The target is a CheW-like domain-containing protein from Clostridium, possibly a single domain of it.

Target sequence: MVEEQFVVFHLGKEEYAVQISQVKEIINYTEPTRMPASTDGMLGVINLRGKIVSIIDLGEKIGTGSQKELKDKKIIIIDNGNESYGVIVDEVTEVIKLNKEHIEKVDSQIIKGNKYITGIAKKENRLMIIIDLNLLTGEDVL

Starting nanobody, numbered sequentially along the chain: DVQLVESGGGLVQPGGSLRLSCAASESTFSSHNMAWYRQGPGEQRELVAVISSEGVTIYADSVKGRFTISRDNAKNMVYLLMSNLRPEDTAVYYCNRFPGSPWGQGTQVTVSS

All structures and effects described here are predictions from a model, and none has been checked by experiment.

In the starting nanobody, V56 in CDR2 rests against the target's K74, and P99 in CDR3 against its K24. What does V56I+P99L do?

Result: The candidate is predicted to bind better and becomes the parent, the design that subsequent mutations are made on and compared with. I56 reaches the target's I27 and N28 as well as K74, L99 lies against its S21, and the binder's F98 picks up target K24. The longer side chain at 56 may fill its site more fully, but the gain cannot be assigned to either mutation alone.

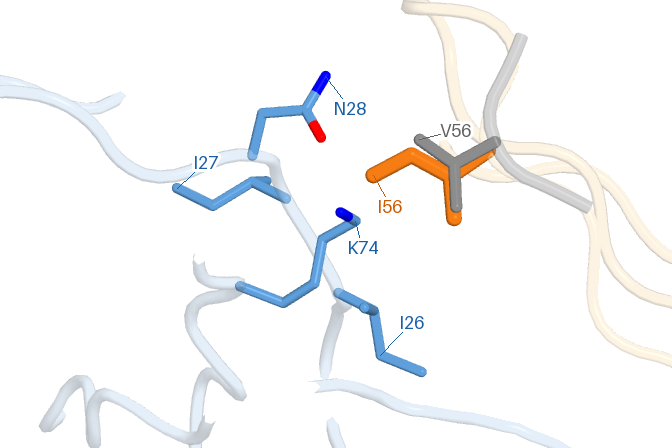
V56I beside target I26, I27, N28 and K74, with the old side chain in gray, the new one in orange and target residues in blue. Each close-up shows one of several predicted models, with close polar atoms joined by dashes; the discussion ignores those that don't recur across predictions.

The binder's I58, in CDR2, sits against the target's strand residues I26, V92 and E94. How does I58M compare?

Result: Predicted affinity is lower, so I58 stays. Methionine keeps target I26 and E94 and adds V7 and V95, but leaves V92. A flexible, unbranched chain may fit this largely hydrophobic patch less snugly.

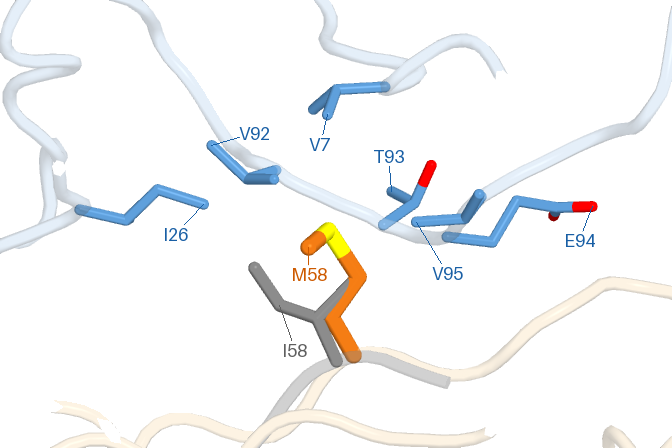
I58M with target V7, I26, V92, T93, E94 and V95.

The parent's L99 touches S21, in a helical stretch of the target. What happens with L99H?

Result: Predicted binding is greatly improved, and this candidate becomes the parent. H99 nestles against target I20 and hydrogen-bonds to the backbone of I20 and V23. The likely advantage is that histidine's ring can satisfy exposed backbone groups, which leucine's hydrocarbon side chain cannot.

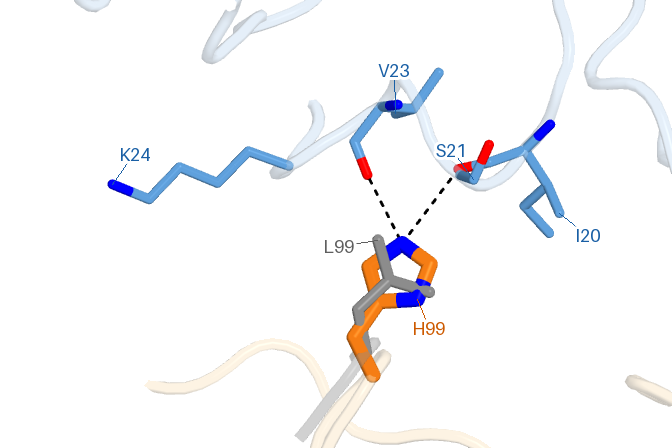
L99H with target I20, S21, V23 and K24.

Histidine 99 now contacts target I20 and bonds to the backbone at I20 and V23. What is the effect of a larger ring, H99W?

Result: The mutation is predicted to weaken binding, and H99 is kept. Tryptophan spreads over target I20, S21, V23 and K24, with backbone hydrogen bonds to V23 and K24 but none to I20. Binder S31 and N33 also gain bonds, to target R49 and I26. Histidine's particular fit seems to matter more than broader contact.

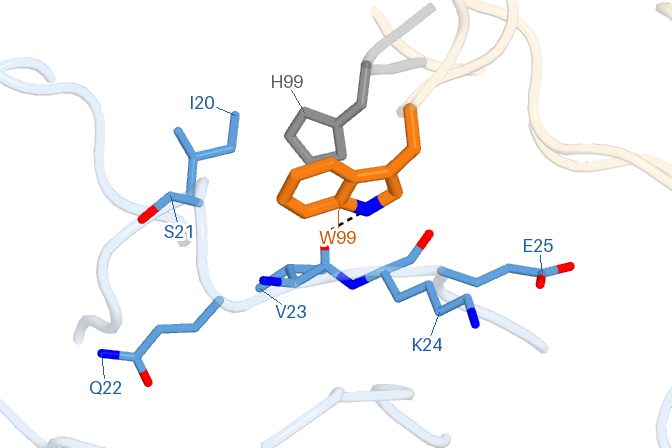
H99W with target residues I20 through E25.

The binder's Y59, in CDR2, pairs with target V95 through a backbone-to-backbone hydrogen bond. How does Y59I fare?

Result: It scores far below the parent, which is retained, and the model cannot place it on the target reliably. Isoleucine could make the same backbone bond, so the contacts do not explain this. The aromatic ring may support the nanobody's own structure here.

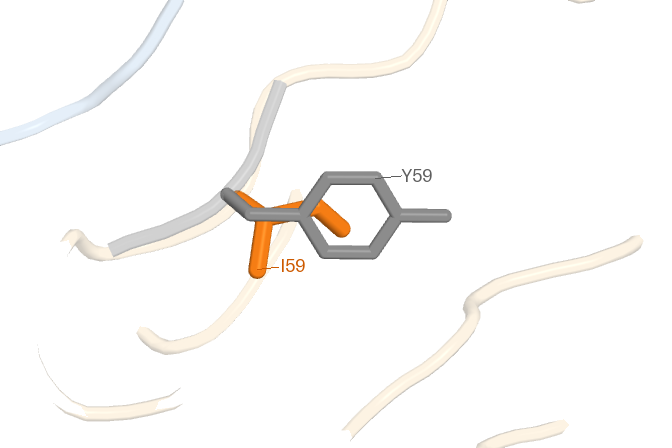
Y59I, with no target residue near enough to be drawn.

In the current parent, I56 lies among the target's I26, I27, N28 and K74. What does its isomer do in I56L?

Result: Predicted binding is essentially unchanged, and I56 stays. Leucine holds on to target I26, I27 and K74 but not N28, while binder S31 and N33 gain hydrogen bonds and H99 reaches target K24. The site appears to accept either shape of hydrophobic side chain at this size.

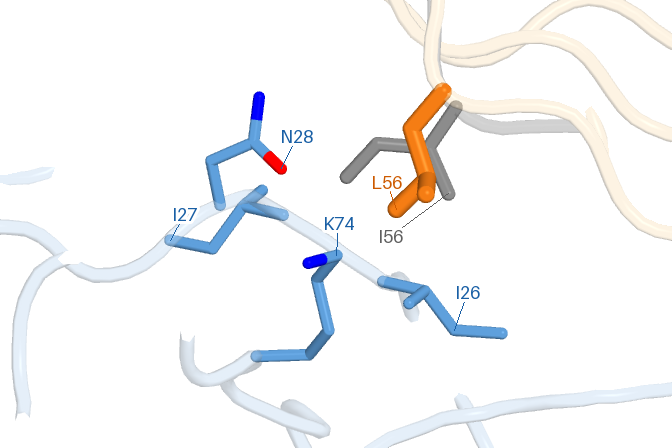
I56L with target I26, I27, N28 and K74.

The binder's N33, in CDR1, only grazes target K24 and E25, while its I58 contacts I26, V92 and E94. What comes of N33F+I58L?

Result: This candidate is predicted to bind better, and both mutations are carried forward. F33 lies over target E25 and I26, and L58 meets V7 and the stretch from V92 to V95. Fuller packing plausibly outweighs a lost salt bridge between binder K64 and target E94, though the share of each mutation is unknown.

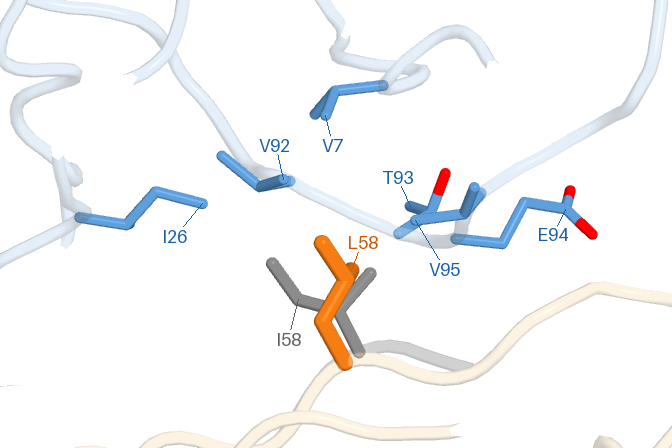
I58L with target V7, I26, V92, T93, E94 and V95.

In CDR3, F98 covers the target's I20, V23 and K24. What follows from F98S?

Result: Predicted affinity is lower, so F98 remains. Serine just brushes target K24, and the neighboring H99 loses both its packing and its hydrogen bond with target I20. New hydrogen bonds from binder S31, S52 and S53 do not compensate. The phenyl ring probably both covers hydrophobic surface and helps position H99.

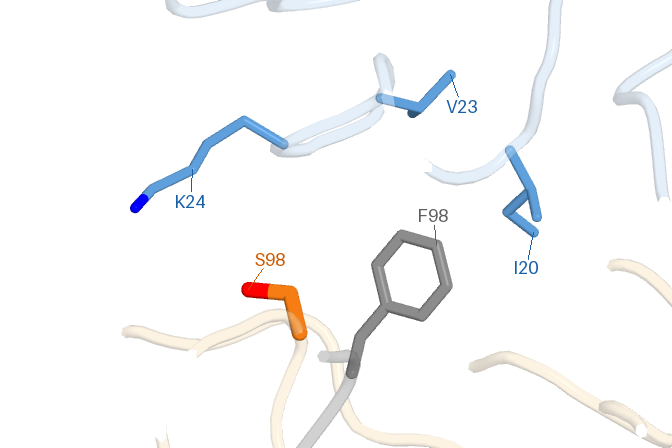
F98S with target I20, V23 and K24.

The binder's E54, in CDR2, hydrogen-bonds to target N28. What does E54I do to the complex?

Result: The candidate is predicted to bind much worse and is set aside. The nanobody adopts a different pose, with I54 against the target's I62 and I117. Replacing a charged, hydrogen-bonding group with a hydrophobic one may both weaken the original pose and favor another patch.

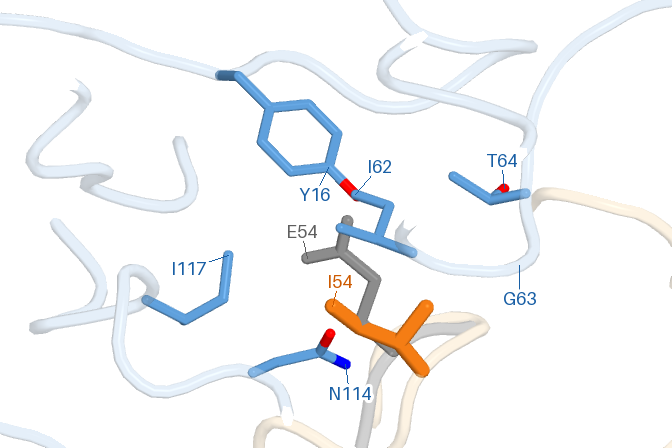
E54I with target Y16, I62, G63, T64, N114 and I117, the parent superposed on the candidate's pose.

The parent's F33 rests on target E25 and I26. How does a positive charge, F33K, compare?

Result: It scores about level with the parent, which keeps F33. Lysine lies along target K24 and E25 and forms a salt bridge with E25, but also approaches the like-charged R49. Elsewhere, binder K64 regains its bridge to target E94, while E54 loses target N28 and I56 loses K74. The gains and losses appear to cancel.

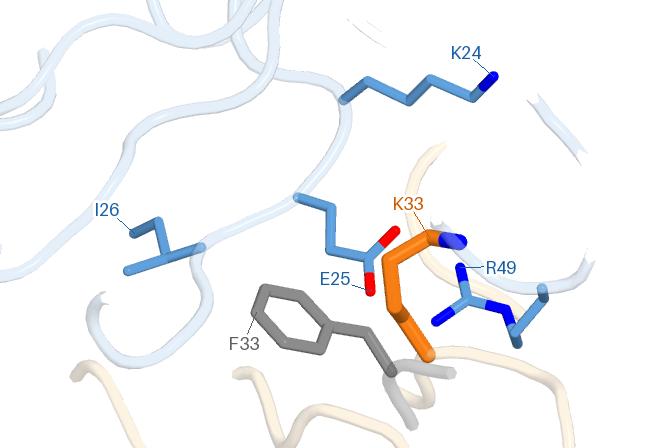
F33K with target K24, E25, I26 and R49.

The binder's I56 is in contact with target I27, N28 and K74. What happens when it becomes polar, in I56Q?

Result: Predicted binding is sharply reduced, no dependable pose emerges, and I56 is retained. Since leucine was tolerated, the likely problem is polarity: an amide is costly to bury without suitable hydrogen-bond partners.

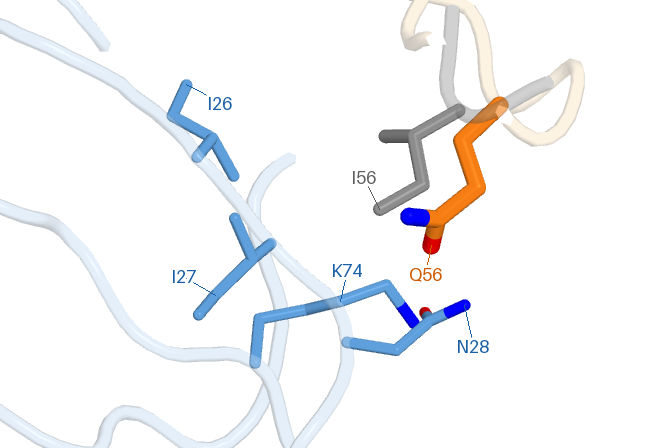
I56Q with target I26, I27, N28 and K74.

Binder F33 touches target E25 and I26, and binder F98 touches I20, V23 and K24. What is the outcome of F33K+F98I?

Result: The pair is predicted to weaken binding greatly, and neither mutation is adopted. K33 now bonds to the backbone of target V23 and K24, and I98 touches only I20. Binder S52 and S53 gain hydrogen bonds, but L58 loses target E94 and H99 again loses its hold on I20. F33K alone was neutral, which points to F98I or to removing both rings together.

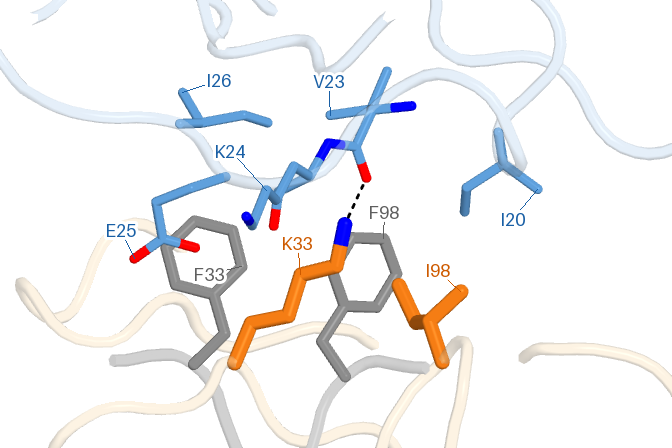
F33K+F98I with target I20, V23, K24, E25 and I26.

The parent's Y59 still meets target V95 backbone to backbone. What does removing its hydroxyl, with Y59F, do?

Result: Predicted affinity is about the same, and Y59 stays. F59 preserves the backbone bond, and binder I56 adds a contact with target I26. Set beside Y59I, this suggests that the ring matters and the hydroxyl is dispensable.

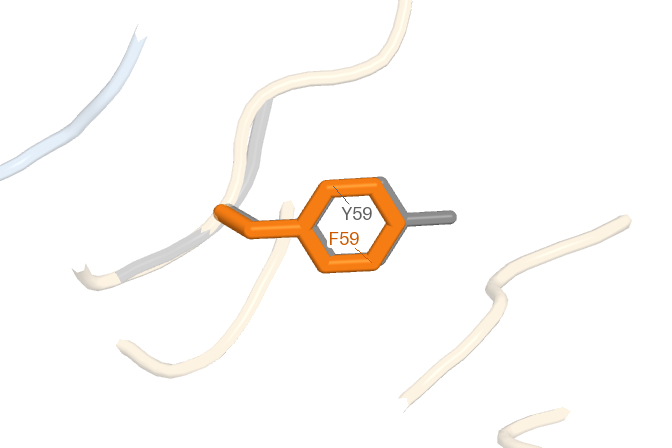
Y59F, with no target residue within drawing range.

The binder's L58 sits against target V7, V92, T93, E94 and V95. How does L58F fare?

Result: The candidate scores far below the parent and has no trustworthy pose, so L58 is kept. A rigid phenyl ring may be too bulky for this site, which lies right beside the backbone pairing with target V95.

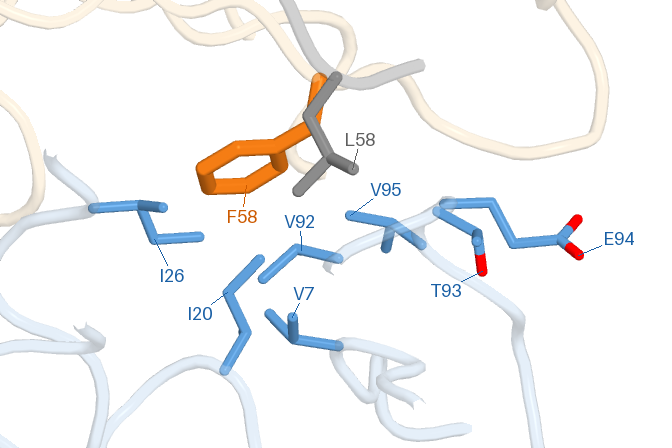
L58F with target V7, I20, I26, V92, T93, E94 and V95.

Binder I56 contacts target I27, N28 and K74, and binder Y59 bonds to the V95 backbone. What does I56T+Y59L do?

Result: It is predicted to bind much worse, with no convincing placement on the target, and the parent stands. Either mutation could be responsible, since a polar residue at 56 and an aliphatic one at 59 each fared badly in earlier candidates.

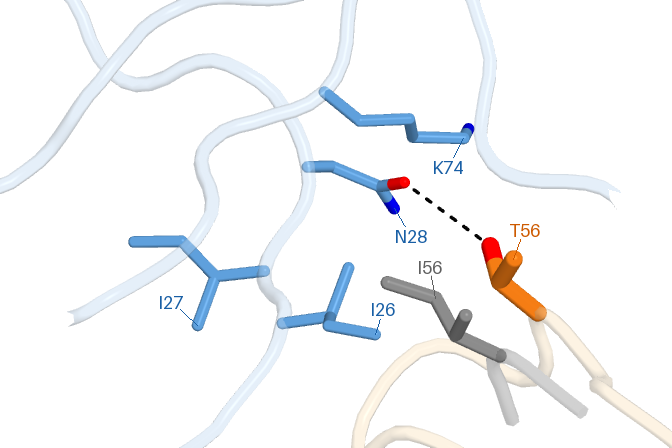
I56T with target I26, I27, N28 and K74.

In CDR2, the binder's S52 makes only glancing contact with target I26. What is the effect of S52F?

Result: The mutation is predicted to strengthen binding and passes into the parent. F52 lies across target E25 and I26, probably filling space that serine left open. Binder I56 gains target I26, D61 settles against E94, and K64 recovers its salt bridge to E94. In exchange, binder F33, L58 and F98 give up target I26, T93 and V23, respectively.

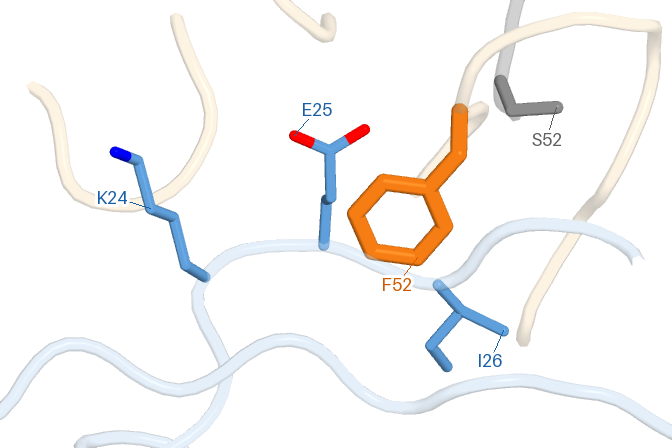
S52F with target K24, E25 and I26.

Binder F52 now covers target E25 and I26, while its neighbor S53 scarcely reaches E25. How does F52I+S53N compare?

Result: Predicted affinity is much lower, the pose is uncertain, and both mutations are dropped. Isoleucine may be a poor substitute for the flat ring, or asparagine may disturb the loop; this candidate cannot separate the two.

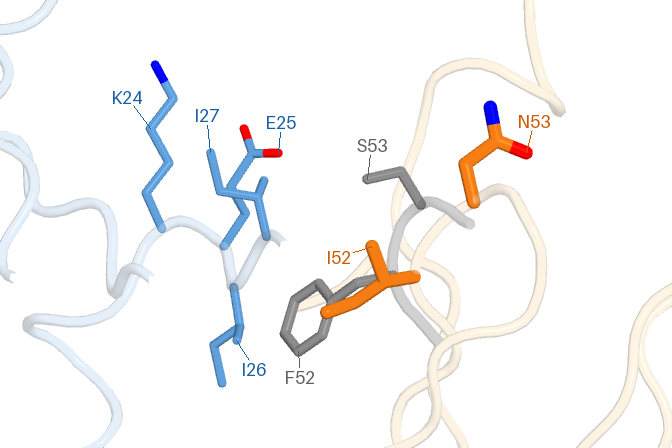
F52I+S53N with target K24, E25, I26 and I27, the candidate superposed on the parent's pose.

The parent's I56 touches target I26, I27, N28 and K74, and its F98 touches I20. What happens with I56L+F98Q?

Result: Predicted binding is greatly reduced, so the parent is unchanged. L56 keeps only target I26, and Q98 leaves I20 to lie against K24 and bond to the V23 backbone. Other contacts shift too, with binder E46 no longer packed against target K97. I56L was neutral in an earlier parent, so losing the ring at 98 is the likelier cause, though it is not isolated here.

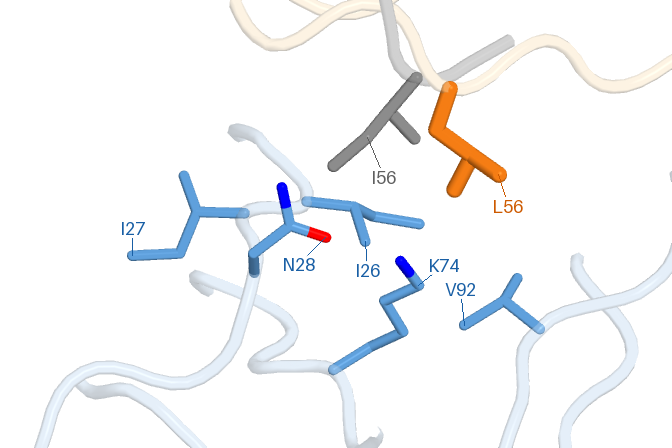
I56L with target I26, I27, N28, K74 and V92.

The best design overall carries N33F+S52F+V56I+I58L+P99H. It is predicted to bind far better than the starting nanobody, and its interface is modelled with confidence.

Final sequence: DVQLVESGGGLVQPGGSLRLSCAASESTFSSHFMAWYRQGPGEQRELVAVIFSEGITLYADSVKGRFTISRDNAKNMVYLLMSNLRPEDTAVYYCNRFHGSPWGQGTQVTVSS

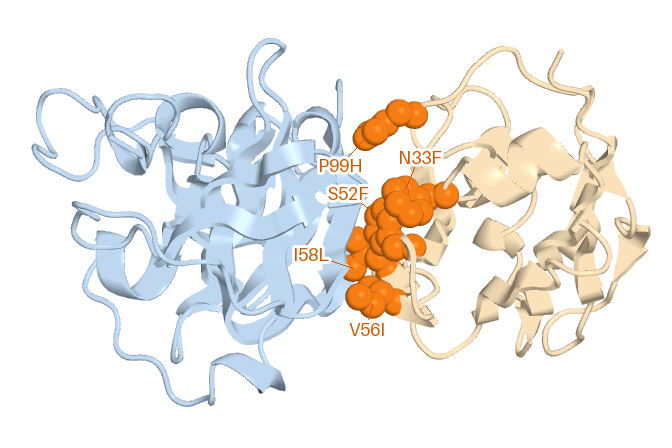
The final complex, with the target in pale blue, the binder in pale orange and the side chains that differ from the start as orange spheres.

The predictions favor a binder that covers the target's strands with well-fitted hydrophobic side chains and hydrogen-bonds to its exposed backbone. In CDR2, that means phenylalanine at 52 over target E25 and I26, isoleucine or leucine at 56 by I27 and K74, and leucine at 58 against V7, V92 and V95. Position 59, whose backbone pairs with target V95, does best with tyrosine or phenylalanine. In CDR3, phenylalanine at 98 and histidine at 99 meet target I20, with the histidine bonding to the V23 backbone. Position 33 is more permissive, taking phenylalanine or lysine beside target E25.

The framework also contributes in the final model, although it was never varied. Binder E46 and K64 form salt bridges with target K97 and E94, and binder L47 and D61 make backbone hydrogen bonds to target Q5 and V95.

The predictions disfavor a polar residue at 56, methionine or phenylalanine at 58, tryptophan at 99, loss of the ring at 59 or 98, and isoleucine in place of E54. Added bulk appears to help where there is room for it, but touching more of the target does not by itself raise predicted affinity.